An arginine on a loop of the target, the archaeal UPF0235 protein EYN46_00665, marked one edge of the site studied here. Beside it ran a short strand, followed by a largely hydrophobic surface formed by helices. The binder was a nanobody, numbered sequentially along its chain rather than by an antibody scheme. All structures and effects on binding were computed, not measured.

Target sequence: MGEENPLDGITACLQKSLDDVVIIALEVRPNSSRDAITGINRWRSRLQVSVKAQAQKGAANRAVEKIIAVLLNINQSAVSITQGLTSRQKMLRIDGIGVDMVVERLSSVLKR

Starting nanobody sequence: DVQLVESGGGLVQPGGSLRLSCAASGRTFSDNTMGWFRQAPGKEREFVVAIYPGGGTLDAVSLEGRFTISRDNAKNTVYLQINSLRPEDTAVYYCASFNPKILILDLKEEDFDYWGQGTLVTVSS

Folding the sequences together gives this model.
């Protein structure tokens, strides 16, 4: 097998900040045709997320937070964008779930 | 191929509850996104709820949380719990599935590959 392990790309997007706090580095495309997690930018180590919402203050950010909350099966209140509020490159904070669970959930939806 | 068979429909009074089942046959049930749609008389089929392989769920905002989806991977079965039934919930309820290559949140009828034949729920006063 000549391909890199997909889990390496996923883990490169994540940071453990505190006990049960995980940070995801995102690359967000607003004003898209679908609300979806679309892949990983392996060069920038960012999870790629598209949203239908326009890049107006708050709308795209709330849509991204909902996608991640659904992925992780947690309340949206536990998910917040903390950096890059007006940038396509964002940092998203997750409370109350460990990094290993985030990796499991991402791997379950990002098929090889 | 995947075959889906719904059951549990019937006549219920307003305010009642009902649980629908969808038995899946075929391979890789646990890898599929499962969903429920419904079609009321004279209306287009509409999205109700879905459950992703990782257990995350999505429901239609207009249904106000009255519809809960769950799955039992050991039995290849997905369930729809409907609470606080209203006459407008009268519809044929369809189970559907697809194998996702990405996570999609704005699920549409066209995203689903396999469909059951439906089970009728009637809510009458």
């Amino acid at each position: 097998m000549g391909e890199e392990n997909p889990l390496d790309g996923i883990t490169a997007c994540l940071q453990k900040s505190l006990d049960d706090v995980v940070i995801i580095a995102l690359e967000v495309r607003p004003n898209s045709s679908r609300d979806a997690i679309t892949g990983i930018n392996r060069w920038r180590s960012r999870l790629q997320v598209s949203v239908k919402a326009q890049a107006q203050k708050g709308a795209a950010n709330r849509a991204v937070e909902k996608i991640i909350a659904v992925l992780l099966n947690i309340n949206q209140s536990a998910v917040s964008i903390t950096q890059g509020l007006t940038s396509r490159q964002k940092m998203l904070r997750i409370d109350g779930i460990g990094v290993d669970m985030v990796v499991e959930r991402l791997s379950s939806v990002l098929k090889r | 191929d995947v075959q889906l068979v719904e059951s549990g429909g019937g006549l219920v009074q307003p305010g009642g509850s009902l649980r629908l089942s969808c038995a899946a046959s075929g391979r890789t049930f646990s890898d599929n996104t499962m969903g429920w749609f419904r079609q009321a008389p004279g209306k287009e089929r509409e999205f109700v709820v879905a459950i992703y392989p990782g257990g995350g769920t999505l429901d239609a905002v207009s249904l106000e949380g009255r519809f809960t989806i769950s799955r039992d991977n050991a039995k290849n079965t997905v369930y729809l719990q409907i609470n606080s039934l209203r006459p407008e919930d009268t519809a044929v309820y369809y189970c559907a599935s697809f194998n996702p290559k990405i996570l999609i949140l704005d699920l549409k009828e066209e995203d689903f590959d396999y469909w059951g034949q439906g089970t009728l729920v009637t809510v009458s006063s």

In the starting model, the nanobody's CDR3 lay along the target strand, with L103 and L105 hydrogen-bonded backbone to backbone with target I37 and D35. Binder D106 and D111 formed salt bridges with the loop arginine, R34, while CDR2 rested against the helices. Each trial mutated the reference, meaning the best design so far, and was compared with it.

Trial 1 combined K101R, L103I and L105R in CDR3. K101 had grazed target residues 109 to 111, L103 had lain against target I37, L71 and V109, and L105 against target D35, K66, I67 and V70. Predicted binding was reduced, and the variant could not be placed reliably. An arginine among hydrophobic residues and beside a lysine was a plausible, though unisolated, cause.

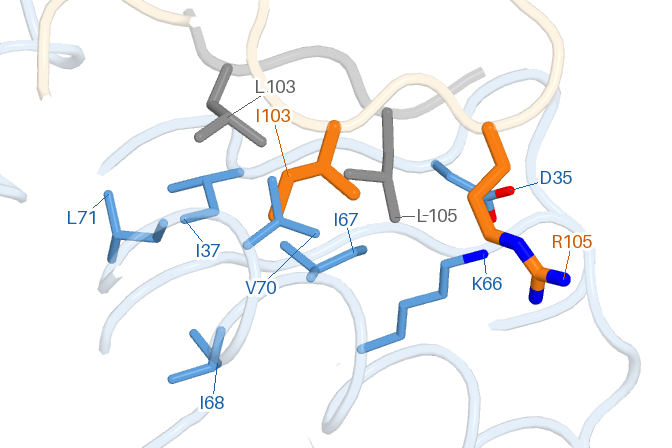
L103I and L105R overlaid on the earlier pose near target D35, I37, I67 and L71, with old side chains gray, new ones orange and target residues blue. Dashes in these pictures mark polar contacts in a single prediction; the text goes by what most predictions agree on, which may be fewer bonds.

Trial 2 made N99H at a CDR3 position without persistent target contact. Predicted binding was essentially unchanged, and the reference stayed. The histidine also failed to engage the target.

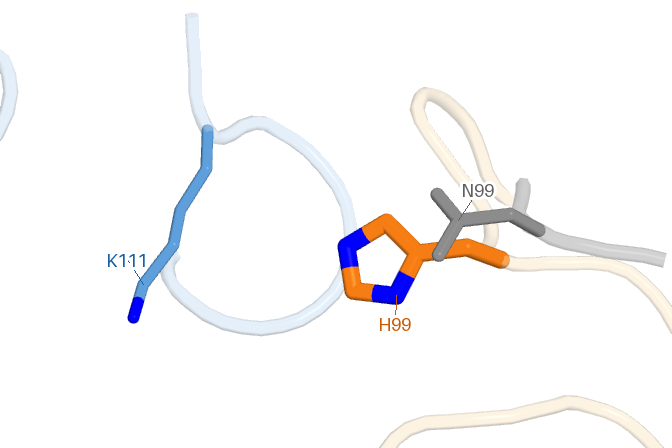
N99H with target K111.

Trial 3 introduced G54Y, G56R and D111W. In CDR2, the G54 backbone had hydrogen-bonded to target R105 and G56 had brushed target V70 and N73; D111 had paired with target R34. Predicted affinity decreased sharply. No dependable pose emerged, perhaps because bulky residues crowded CDR2 while a salt bridge disappeared.

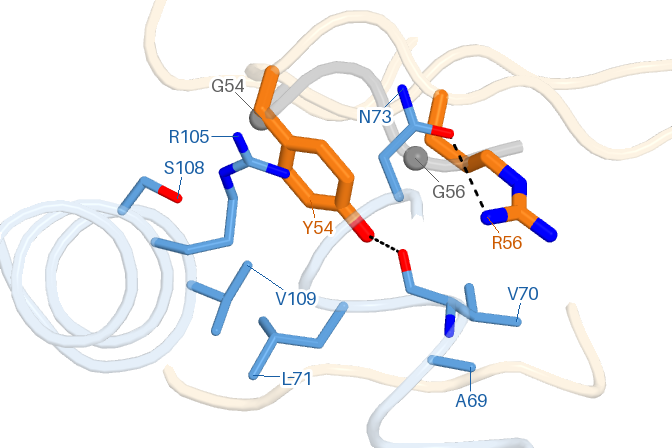
G54Y and G56R with target V70, N73 and R105.

In trial 4, G55F and T57F replaced CDR2 residues that skimmed target N73 and V70, respectively, and D106E lengthened the aspartate that bridged target R34 and K52. The set was predicted to impair binding severely, and its pose was uncertain. Glutamate kept the charge, so the added length or the new rings may have been responsible.

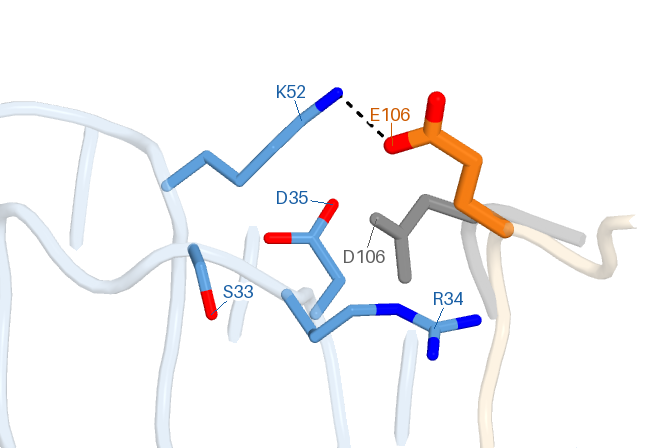
D106E with target R34, D35 and K52.

Trial 5 joined Y52G, G54V and D106N. Binder Y52 had rested on target V70, G54 had bonded to target R105, and D106 had held its salt bridges. Predicted binding was greatly reduced, with no well-defined complex. Losing both an aromatic contact and the negative charge could have accounted for this.

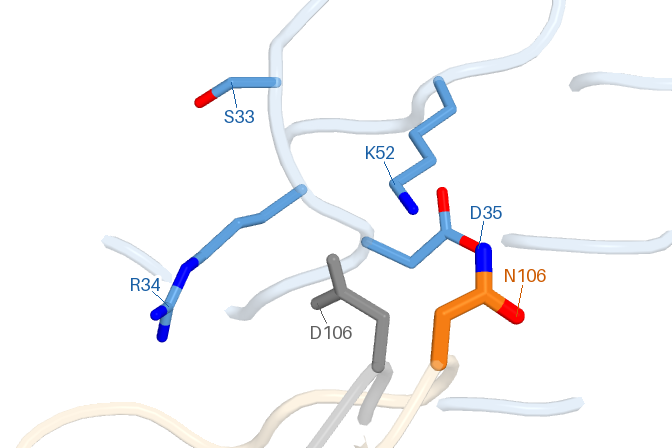
D106N with target R34, D35 and K52.

Trial 6 applied G54D, L105H and D106T, altering the glycine at target R105, the leucine on target I67 and V70, and the aspartate at target R34. A large decrease in affinity was predicted. The pose was unresolved, but a more polar residue at 105 and a neutral one at 106 probably suited their surroundings poorly.

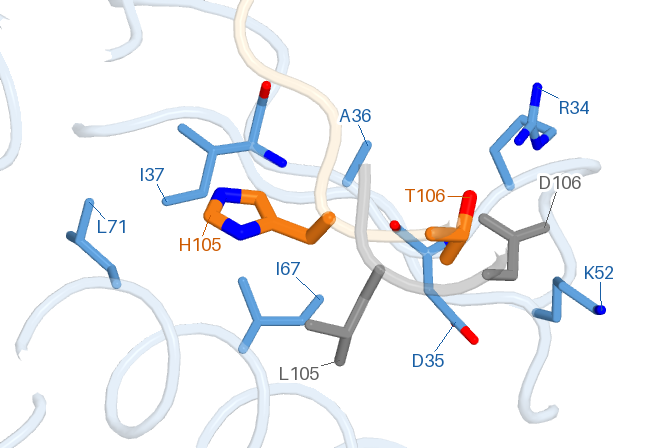
D106T and L105H laid onto the earlier pose, with target R34, D35, K52 and I67.

Trial 7 returned to the non-contacting asparagine with N99V. Predicted affinity stayed about level, and the mutation was not kept. The valine touched target R112 and hydrogen-bonded to it through the backbone, and binder K101 also met that residue. Contacts with the target's chain end, which may be mobile, apparently added little.

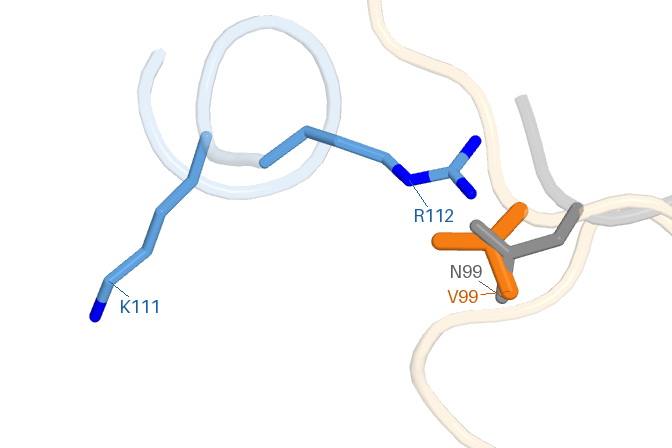
N99V with target K111 and R112.

Trial 8 paired L107Y with K108D in CDR3. L107 had lightly touched target R34, and K108 had placed a like charge near it. The pair was predicted to impair binding. Although an aspartate might have been expected to complement the arginine, no trustworthy pose was available to explain the result.

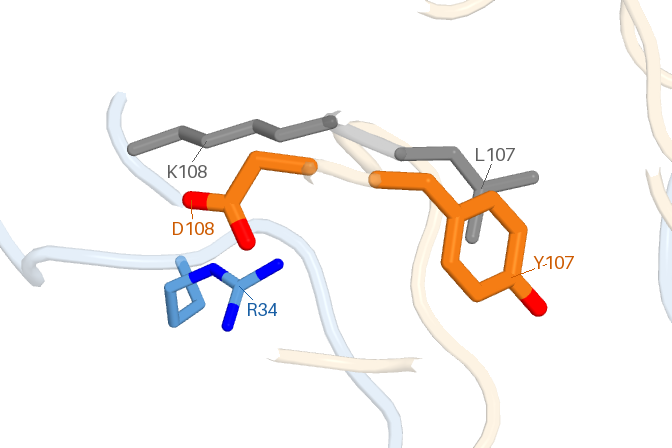
K108D and L107Y with target R34.

Trial 9 tested Y52D alone, replacing the ring that lay on target V70. Predicted affinity fell steeply, and the nanobody had no settled position. A small, charged side chain presumably could not cover the valine or support CDR2 as tyrosine had.

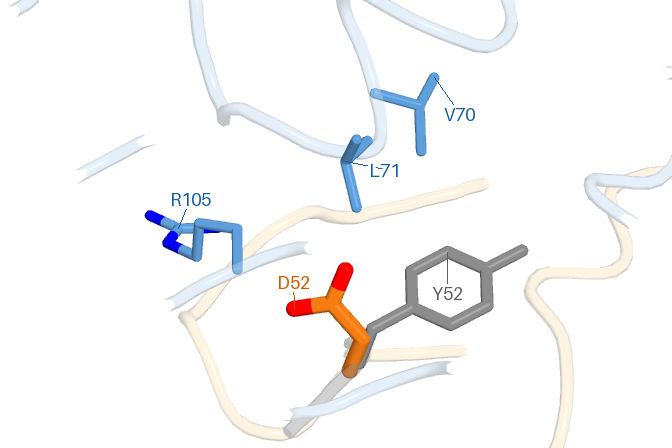
Y52D with target V70, L71 and R105.

Trial 10 made L103F, changing the leucine that sat against target I37, L71 and V109. This was predicted to improve binding greatly, and the variant became the reference. The phenylalanine kept those contacts and the backbone bond to I37, and also reached target I67 and V70, although binder I102 lost contact with target T38. The larger ring appeared to fill a hydrophobic pocket that leucine had only partly occupied.

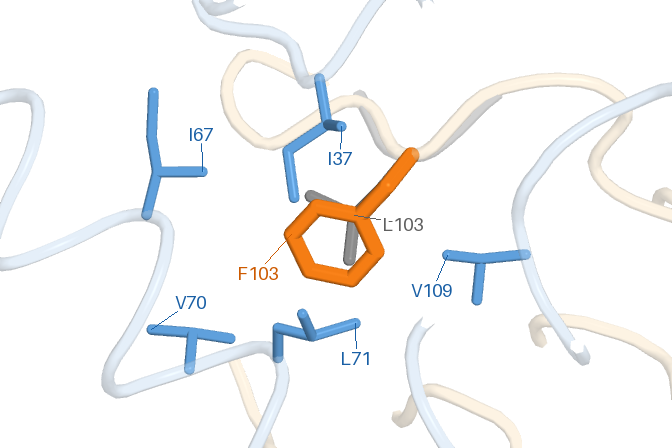
L103F with target I37, I67, V70, L71 and V109.

Trial 11 combined F103S, at the residue in that pocket, with D111K, at an aspartate paired with target R34. Predicted binding was much reduced, and no reliable pose remained. Serine would have left the pocket largely empty, and lysine would have turned attraction into repulsion; their shares could not be separated.

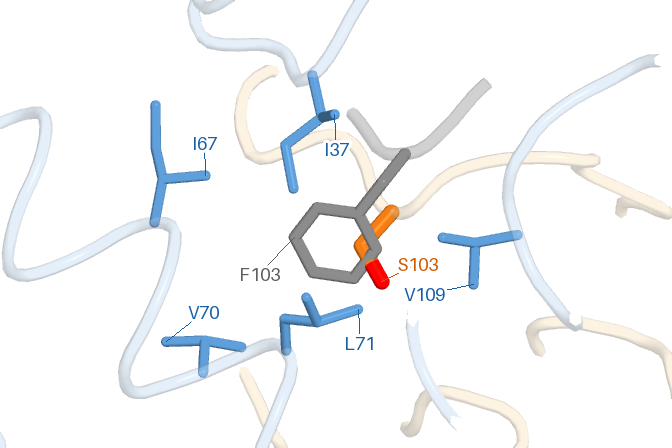
F103S superimposed on the earlier pose, with target I37, I67, V70, L71 and V109.

Trial 12 brought together G56L, T57W and F103V. The CDR2 residues had only grazed the region of target V70, whereas F103 had occupied the pocket. Predicted affinity decreased markedly. L56 reached target L71, W57 found no lasting partner, and binder L105 lost target K66. V103 kept the backbone bond but touched only target I37 and V109, suggesting an underfilled pocket.

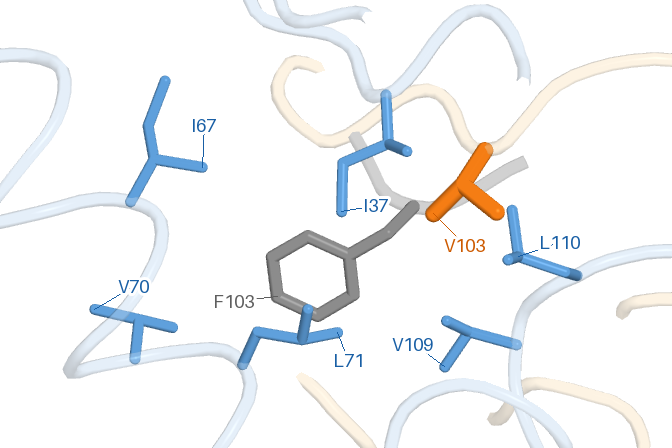
F103V with target I37, I67, V70, L71 and V109.

In trial 13, F103Y added a hydroxyl to the ring lodged between target I37 and the helices. The mutation was predicted to impair binding strongly. The tyrosine hydrogen-bonded to the backbone of target L71 and binder I102 regained target T38, but both Y103 and binder Y52 lost contact with target V70. Accommodating the hydroxyl probably shifted the packing at a cost the new bond did not repay.

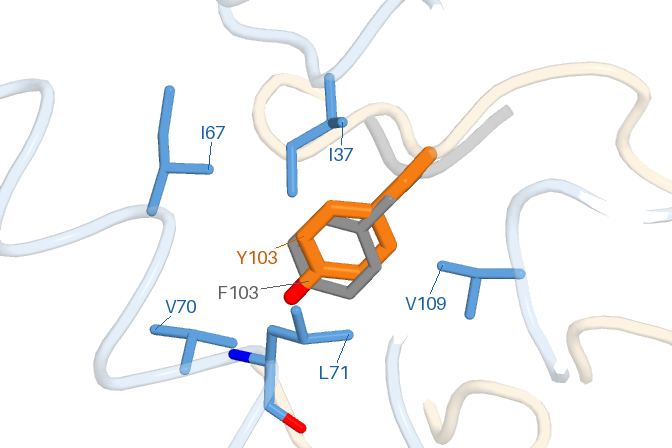
F103Y with target I37, I67, V70, L71 and V109.

Trial 14 made the conservative mutations K101R and I104V. K101 had brushed target V109 and K111, and I104 had leaned on target R34. Predicted binding was improved, and both were carried into a new reference. R101 grazed target R112, V104 touched target A36 as well as R34, and binder D106 no longer pressed against target D35. A better fit along the strand was possible, but these small shifts did not clearly explain the gain.

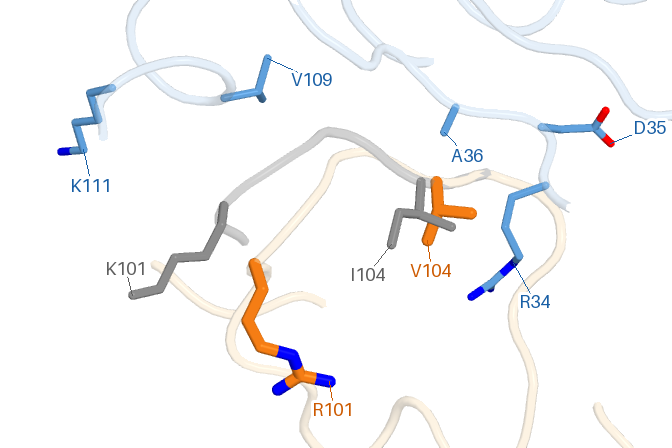
I104V and K101R with target R34, A36, V109 and K111.

Trial 15 introduced L58T and F98K, together with the reversion V104I. L58 in CDR2 had skimmed target K66, F98 in CDR3 had made no lasting contact, and V104 had touched target R34 and A36. Predicted affinity increased, and this variant became the reference. T58 and K98 stayed clear of the target, and I104 made only light contact. Elsewhere, binder D31 formed a salt bridge with target K111, P100 met target V109, and the G54 bond to target R105 reappeared. The benefit may therefore have come indirectly, through loop positioning.

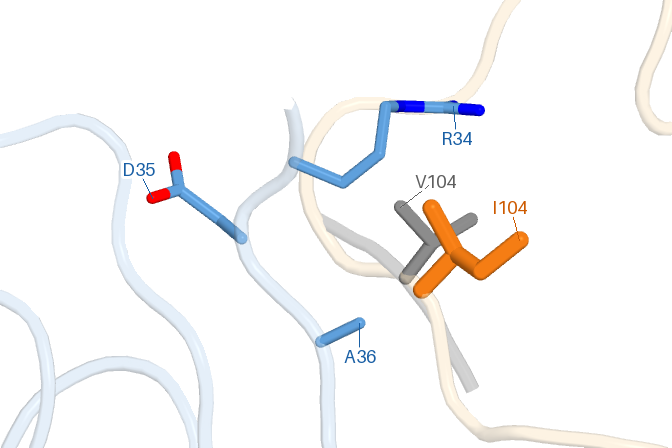
V104I with target R34, D35 and A36.

Trial 16 made T57V at the threonine that grazed target V70. Predicted binding was about the same, so the threonine stayed. The similarly shaped valine made the same marginal contact, suggesting that the hydroxyl mattered little.

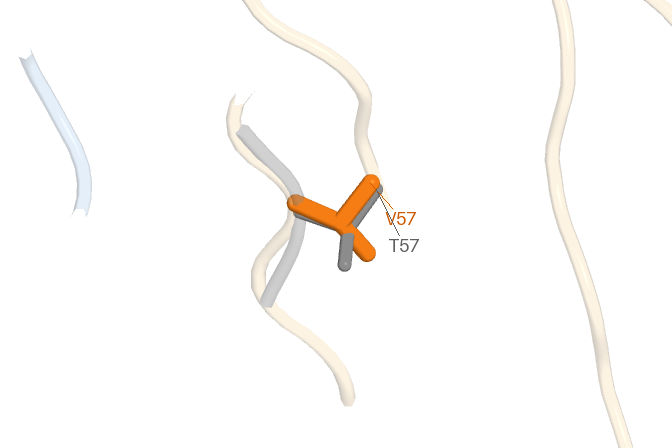
T57V, with no target residue close enough to be drawn.

Trial 17 combined Y52K, G55Y and D106A, at residues that had covered target V70, brushed target N73 and bridged target R34 and K52, respectively. A large loss of binding was predicted. Y55 reached target N73 and R105, but the new lysine had no stable partner, and A106 kept only its backbone bond to R34. Binder G54 lost its hydrogen bond, and L105 lost target I67. These losses probably outweighed the added contacts.

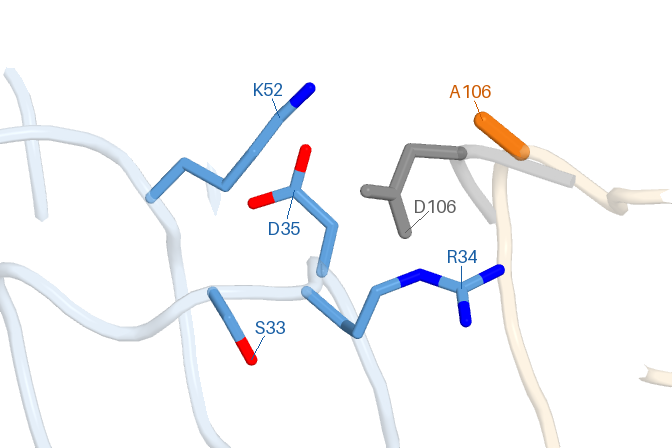
D106A with target R34, D35 and K52.

Trial 18 applied G54T, G56F and L107G. G54 had bonded to target R105, while G56 and L107 had been marginal contacts. Predicted affinity dropped substantially. T54 lay against target R105 without the hydrogen bond, and G107 lost touch with the target. F56 settled on target V70 as binder Y52 left it, so the larger CDR2 residues may have displaced the existing packing.

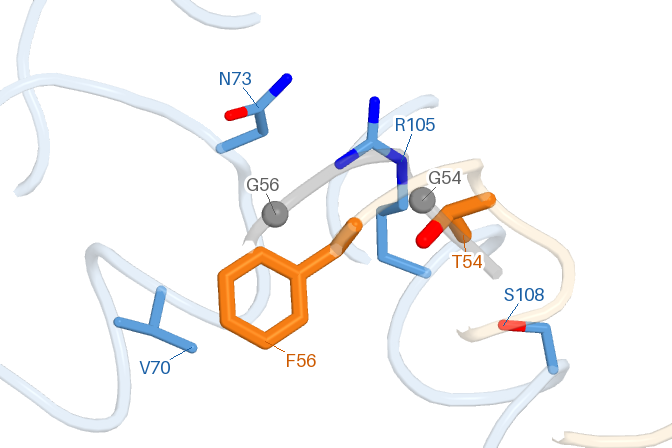
G54T and G56F with target V70, N73 and R105.

Trial 19 paired Y52R, at the ring on target V70, with L107D, at the leucine skimming target R34. Predicted binding was sharply reduced. R52 only grazed V70, and D107 formed no salt bridge. Binder T58 and I104 gained contacts, but the D31, G54 and P100 interactions acquired in trial 15 vanished. Loss of the tyrosine was a likely contributor, as in trial 9.

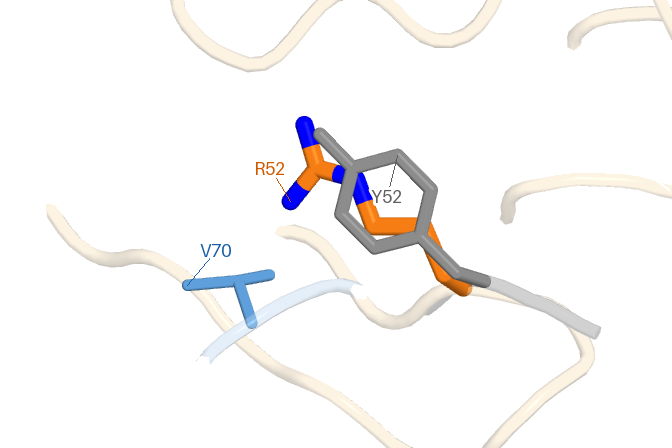
Y52R with target V70.

The best design overall was that of trial 15, which differed from the start by L58T, F98K, K101R and L103F. Its interface was modelled with confidence, and its predicted binding was greatly improved.

Final nanobody sequence: DVQLVESGGGLVQPGGSLRLSCAASGRTFSDNTMGWFRQAPGKEREFVVAIYPGGGTTDAVSLEGRFTISRDNAKNTVYLQINSLRPEDTAVYYCASKNPRIFILDLKEEDFDYWGQGTLVTVSS

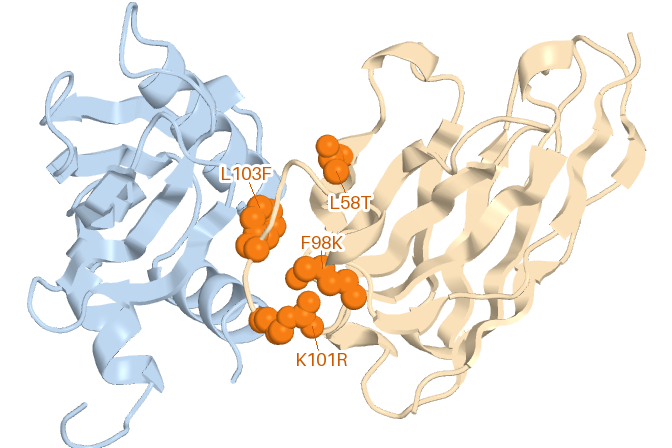
The final complex, with the target pale blue, the binder pale orange and side chains that differ from the start as orange spheres.

Taken together, the predictions favored a CDR3 paired through its backbone with target D35 and I37, with phenylalanine at binder position 103 filling the pocket of target I37, I67, V70, L71 and V109. Leucine served less well there and tyrosine poorly, as did smaller residues in combined mutations. The predictions also favored tyrosine at binder position 52 over target V70. On the weaker evidence of combined mutations, they favored leucine at 105, aspartates at 106 and 111 facing target R34, and glycines at 54 to 56. Positions 57 and 99 tolerated the single substitutions tried, without benefit. The changes to avoid were polar groups in the pocket, charge at 52 or 105, bulk at the tip of CDR2, and loss of the acidic residues around the target's loop arginine.